Design review of a nanobody against a Paenibacillus EndoU domain-containing protein

The chemical problem at this site on the EndoU domain-containing protein from Paenibacillus was one of mixed surface. Its strands and loops placed aliphatic side chains among amides and charged groups, so a binder had to cover nonpolar patches while leaving polar neighbours with partners or with water.

The target sequence was: FVQEHYINEMNGFGDVKGGKIEGTGNVRSSVISSEMEKKILDGQRKLPTKNELIGGHSPQINNVNPNYAVQEITVNADGTRKVKFTTQFPDGNLSNIKTSTLFPDSWSDSQIINGIKDTGNTASIGVRASDGATLHRGTVNGVQVEVIKIGDNVVSGYPTGGGATQLLSGFTAP

The starting nanobody was: EVQLVESGGGVVQPGGSLRLSCVASRIDKDSIFMAWYRQTPGNQRDWLATIFLDYREFYADSVKGRFTVSRDNAKNTVYLQMNSLRPEDTALYYCRDEDTKYWGQGTLVTVSS

Co-folded model of the target and the binder:
Amino acid sequence: FVQEHYINEMNGFGDVKGGKIEGTGNVRSSVISSEMEKKILDGQRKLPTKNELIGGHSPQINNVNPNYAVQEITVNADGTRKVKFTTQFPDGNLSNIKTSTLFPDSWSDSQIINGIKDTGNTASIGVRASDGATLHRGTVNGVQVEVIKIGDNVVSGYPTGGGATQLLSGFTAP
Amino acid sequence: EVQLVESGGGVVQPGGSLRLSCVASRIDKDSIFMAWYRQTPGNQRDWLATIFLDYREFYADSVKGRFTVSRDNAKNTVYLQMNSLRPEDTALYYCRDEDTKYWGQGTLVTVSS
């Protein structure tokens, strides 16, 4: 079962967009761990002793899911939705209320994760000196997406709601 | 700005019941998430229950089955019905607007024989 390993390395060396093979070098890579996928999609308890929730951008955060309570605040022009929501943790505690922007209802979880990877694979628009994090912003299927990476690792990814032009606090142009 | 006024606290024997009320003074906007907490001396405030604008209810395990949260949106009022009270339920009870983070001044519940 060495073939999958070779295919991954060869994709970094020879791929060409549009049915052609791209050359080696300057390959951008964005890695999203399974833990980070859960944070981006479902939200994650920040600390086990606290009720703060981080992340949570999947349209599966809705009132049909019995673990969530969601109030829609605004539907944005790009189909993303600004919401306030809470979820019940496995220990029975309720999360603090989180304001979040959700990807459009029509997006699957895999479309969300792939859109975040695609955005993270673009050139950064900012760098944070304190930890070397890079900021990436792009449009995927009409949705403006923002991604933060440390090296190749995605540490945050979310829809902006559209029209974002400023760098996040702590980032400066490269 | 939201001002919250709790009422209905008092002294009750174990096994008794009390109904707390929390009136929100902000007339031009409904509070979306309203919660009840309690605090004993020297401890942090403990979350008890939250009620959503569409009347969905969430409870801490410690009070599930004994306490019921409800709301009357026309009156901007949230209630906590407390049944089967125990001495350990003795505390200062607060409502909180989870959207704005504002607290009420609290109402004291004492459960003692």

All structures and binding outcomes here were computed predictions, not measurements. Residues are numbered sequentially along each chain, not by an antibody scheme.

At the start, the binder's CDR1 set Ile32 against target Gln71, and Phe33 against target Lys84 and Ile97. Its CDR2 and framework Trp47 covered the area around target Ala69 and Leu94, while its CDR3 reached target Lys84 and Ile97. This design was the first running best.

In the F33L variant, the binder's predicted hold on the target was weaker. Binder Phe33 had rested on target Lys84 and Ile97, whereas the leucine version could not be placed reliably. The smaller side chain may have covered too little of that surface.

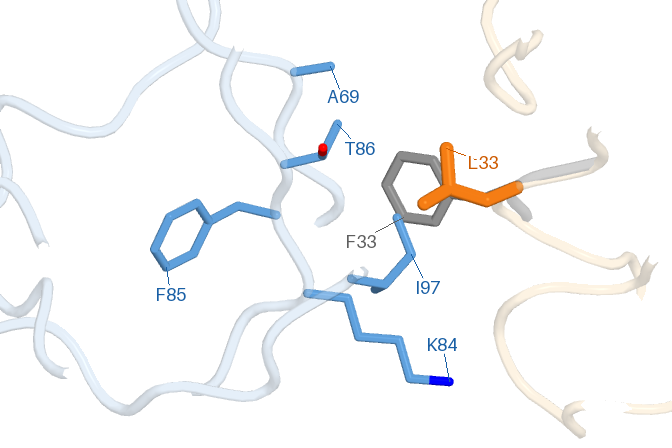
Binder change F33L, overlaid on the earlier pose near target Lys84 and Ile97, with the old side chain gray, the new one orange and target residues blue. In every panel, a dashed line is a polar contact in that particular model; some don't hold up in repeat predictions, and the text doesn't count them.

For the I32P variant, the modelled interface bound far better. Proline lay against target Gln71, as isoleucine had, and neighbouring binder Phe33 gained contact with target Ala69. Proline restricts the backbone, so it may have held CDR1 in a shape that seated the adjacent ring more fully. This variant became the running best.

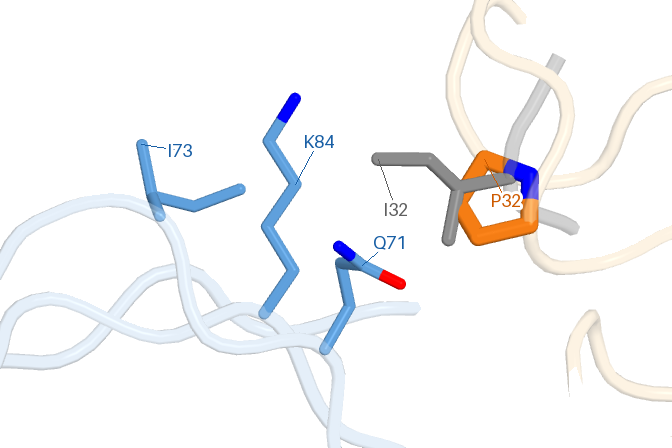
Binder change I32P beside target Gln71, Ile73 and Lys84.

With Pro32 in place, the F33L variant was predicted to be a far worse binder than the running best. Binder Phe33 had by now spanned target Ala69, Gln71, Lys84, Thr86 and Ile97, and leucine gave no dependable binding geometry. A broad, flat ring probably suited this patch because it could lie across the carbon portions of polar and nonpolar side chains alike.

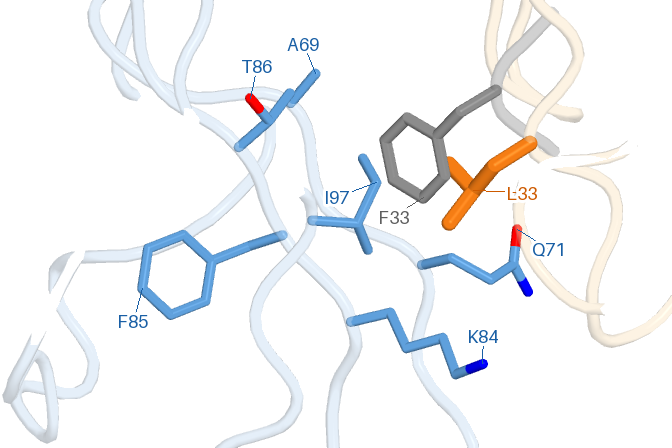
Binder change F33L among target Ala69, Gln71, Lys84, Thr86 and Ile97.

The variant combining R56Y and D99F had much lower computed affinity than the running best. Binder Arg56 had donated hydrogen bonds to the backbone of target Asn63 and Tyr68, and binder Asp99 had formed a salt bridge with target Lys84. The aromatic replacements removed both charges and left the pose uncertain. Either change, or both, could have been responsible.

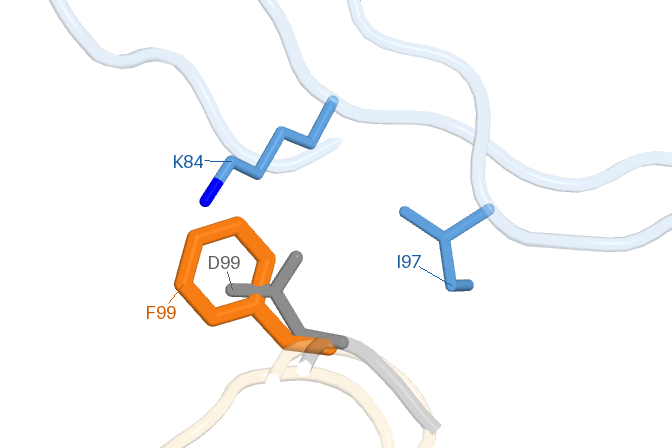
Binder change D99F, overlaid on the earlier pose near target Lys84 and Ile97.

Relative to the running best, F58Y was expected to bind worse. At this CDR2 position, tyrosine touched target Ala69 and Leu94 just as phenylalanine had, so the contacts did not explain the loss. One possibility was that the added hydroxyl gave up water without finding a partner.

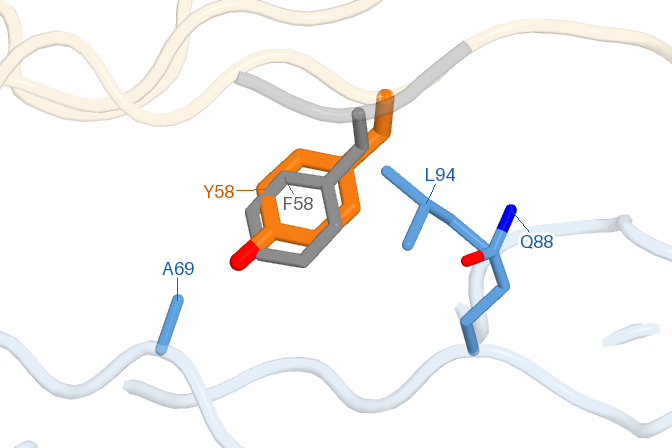
Binder change F58Y beside target Ala69, Gln88 and Leu94.

In the variant carrying Y55G and E98D, the binder's modelled hold was stronger. Binder position 55, in CDR2, made no lasting target contact as either tyrosine or glycine. In CDR3, Glu98 had leaned on target Ile97, which the shorter aspartate only grazed. These contacts did not account for the gain, and neither change was tested alone. Both were carried forward with Pro32.

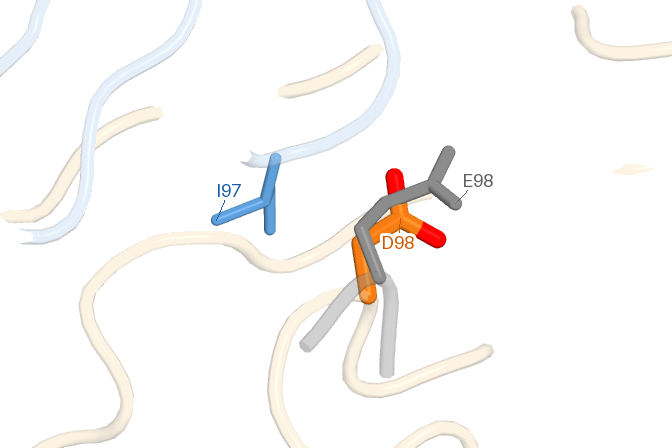
Binder change E98D beside target Ile97.

For the variant with F52I and Y59S, the interface was predicted to bind far worse. Binder Phe52 had covered target Asn63, Ala69 and Val70, while isoleucine merely brushed Asn63 and Val70. The backbone hydrogen bond from binder Tyr59 to target Gln88 was gone with serine, although binder Trp47 now reached Gln88. Since serine has the same backbone groups, CDR2 may have shifted, but the effects of the two changes could not be separated.

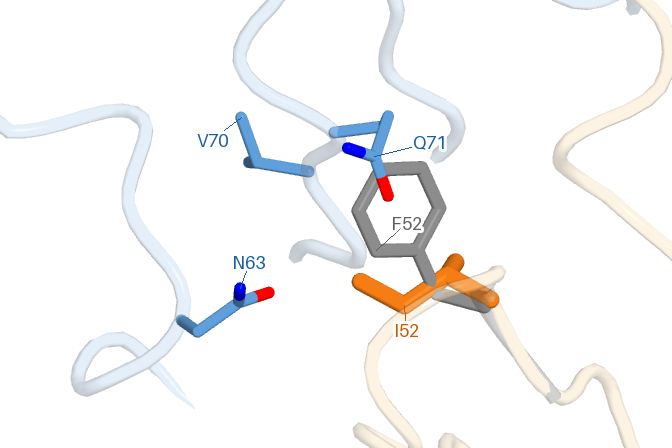
Binder change F52I near target Asn63, Val70 and Gln71, with the old binder overlaid on the new pose.

The F58N variant was modelled as a much poorer binder than the running best. Binder Phe58 had sat against target Ala69, Gln88 and Leu94, and with asparagine no trustworthy complex emerged. A small polar amide was probably a poor cover for the alanine and leucine beneath it.

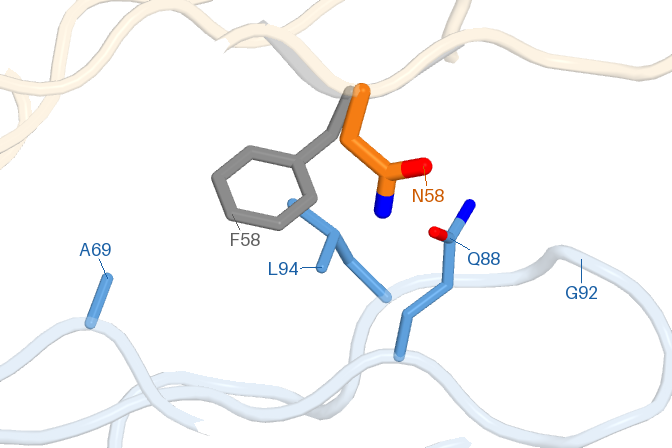
Binder change F58N, overlaid on the earlier pose near target Ala69, Gln88 and Leu94.

Variant F33L, now made alongside Gly55 and Asp98, had far lower predicted affinity than the running best. Binder Phe33 had still stretched from target Ala69 and Gln71 to Lys84, Thr86 and Ile97, and leucine again left the docking unresolved. The same failure in different backgrounds suggested that hydrophobicity alone was insufficient here.

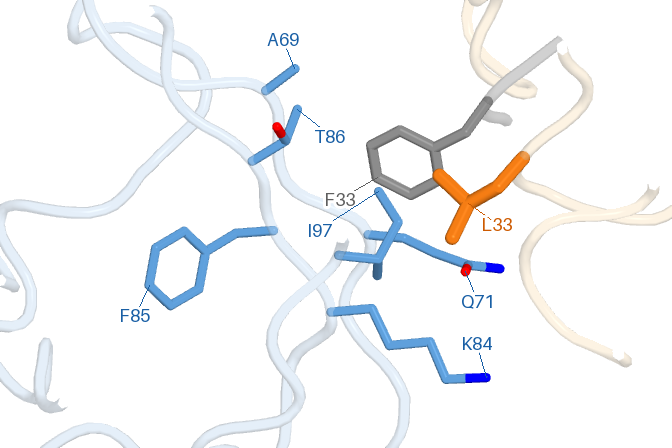
Binder change F33L with target Ala69, Gln71, Lys84, Thr86 and Ile97.

Relative to the running best, F58K was expected to bind far worse. The binder lost the ring that had met target Ala69, Gln88 and Leu94, and no firm contacts could be assigned to lysine. Its flexible chain probably packed less well, and its charge would have been costly to bury.

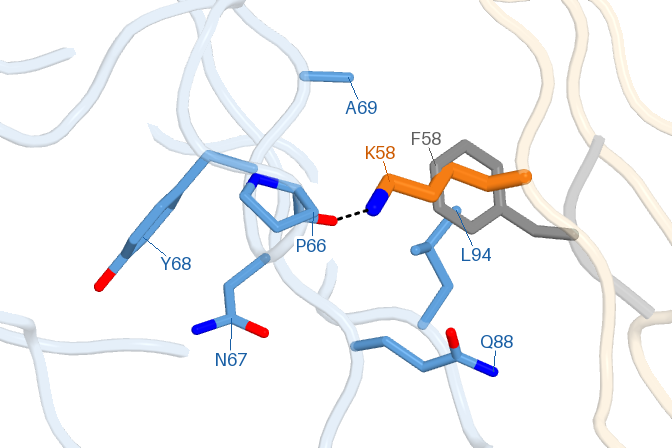
Binder change F58K near target Tyr68, Ala69, Gln88 and Leu94.

In the variant pairing P32L with F33I, the binder's computed hold was much weaker. Binder Pro32 had contacted target Gln71, next to the wide patch under binder Phe33, and the altered CDR1 yielded no convincing pose. Loss of backbone restraint and loss of the ring were both plausible causes.

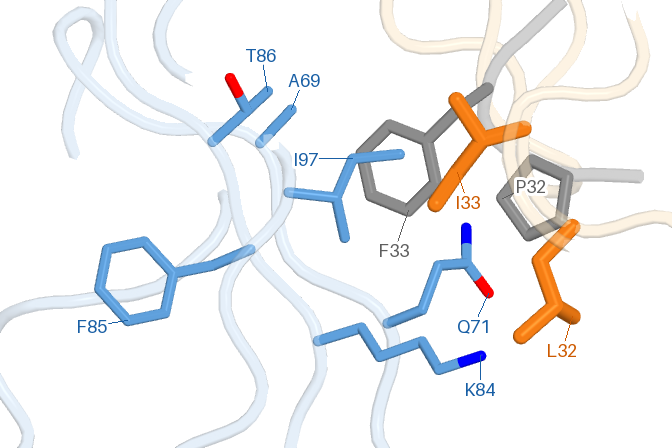
Binder changes P32L and F33I near target Ala69, Gln71, Lys84 and Ile97.

For the D98V variant, the modelled interface bound far worse. Binder Asp98 had only skimmed target Ile97, yet with valine the complex could not be positioned with confidence. So slight a contact did not explain the result. A nonpolar, beta-branched residue may have disturbed CDR3, where binder Asp99 sat next door.

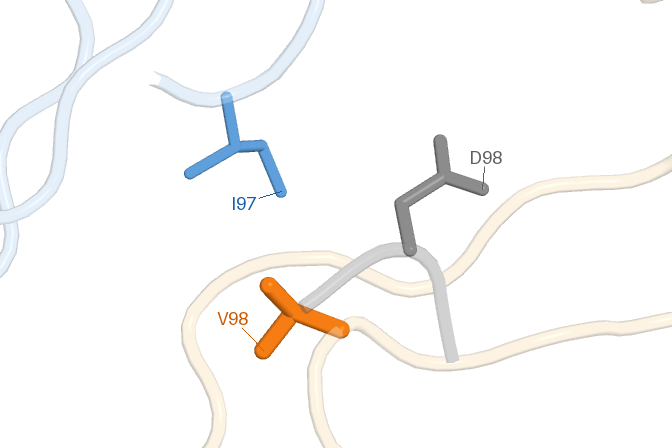
Binder change D98V, overlaid on the earlier pose beside target Ile97.

The variant with F58V and D98W was predicted to be a far worse binder than the running best. It removed the binder's ring from target Ala69, Gln88 and Leu94 and put a bulky indole where aspartate had lightly met target Ile97. No reliable pose resulted. Other changes at each position had already fared badly alone, so neither could be singled out.

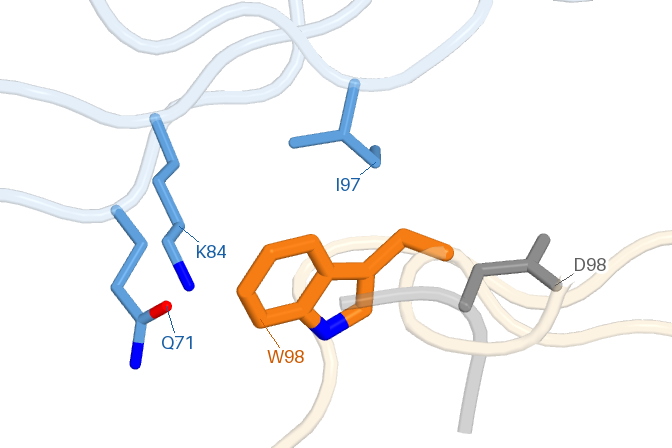
Binder change D98W near target Gln71, Lys84 and Ile97.

Variant F52L had much lower computed affinity than the running best. Binder Phe52 had lain across target Asn63, Ala69 and Val70, and the leucine version found no well-defined placement. This change isolated position 52 and suggested that a branched aliphatic group could not match the ring's reach along the target strand.

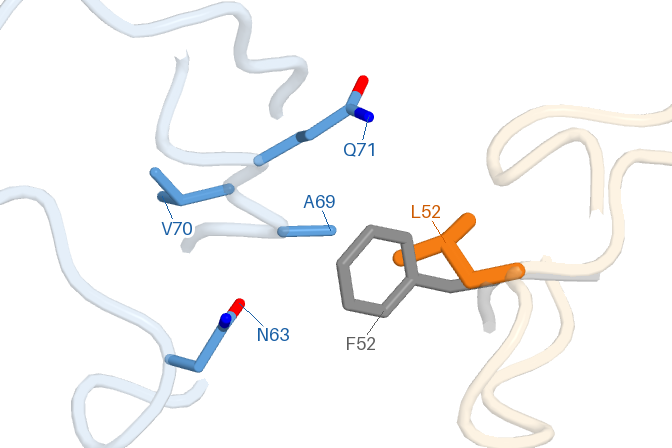
Binder change F52L beside target Asn63, Ala69, Val70 and Gln71.

Relative to the running best, R56K was expected to bind better. Binder Arg56 had hydrogen-bonded to target Asn63 and the Tyr68 backbone while touching Asn63 and Ala69. Lysine instead bonded to the backbone of target Asn63, Asn65 and Tyr68 and rested against Pro66, and binder Phe52 gained contact with target Gln71. The compact ammonium group probably fitted among the loop's carbonyls better than the flat guanidinium did. The change was kept.

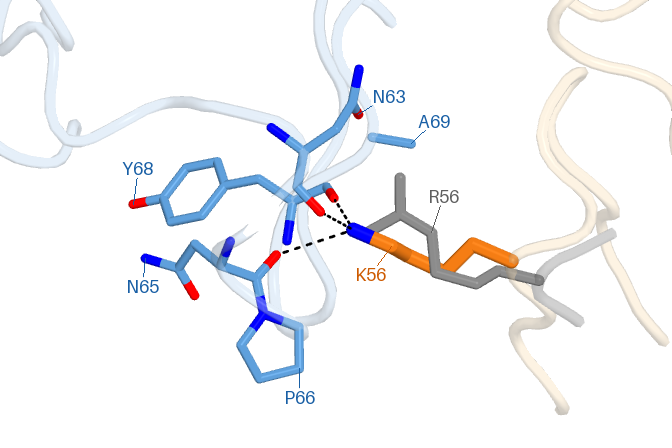
Binder change R56K among target Asn63, Asn65, Pro66, Tyr68 and Ala69.

The best design overall carried I32P, Y55G, R56K and E98D. It had a confidently modelled interface and was predicted to bind far better than the start.

Its sequence was: EVQLVESGGGVVQPGGSLRLSCVASRIDKDSPFMAWYRQTPGNQRDWLATIFLDGKEFYADSVKGRFTVSRDNAKNTVYLQMNSLRPEDTALYYCRDDDTKYWGQGTLVTVSS

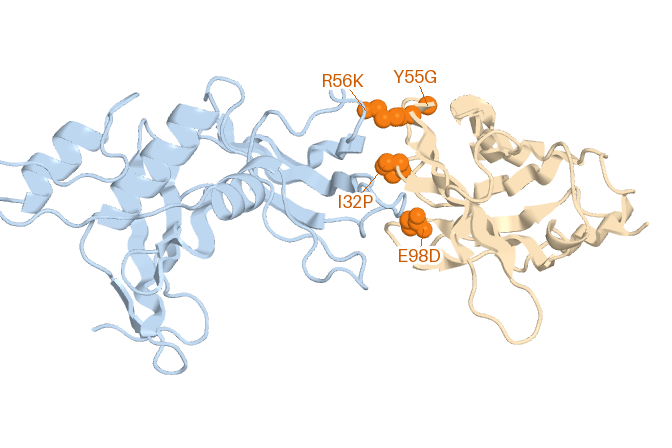
The whole final complex, with the target pale blue, the binder pale orange and the side chains that differ from the start as orange spheres.

The predictions favored a binder with phenylalanine at positions 33, 52 and 58, gathered around target Ala69 and extending respectively toward target Ile97, Val70 and Leu94. They favored proline at binder position 32, against target Gln71, and lysine at 56, donating hydrogen bonds to the target backbone. Binder Gly55 and Asp98 were supported only as a pair. The best design also kept binder Trp47 and Thr50 on target Leu94, the backbone bond from binder Tyr59 to target Gln88, and the salt bridge from binder Asp99 to target Lys84, although none was tested alone. The predictions argued against valine at binder position 98, an added hydroxyl, amide or positive charge at 58, and aliphatic replacements for the phenylalanines.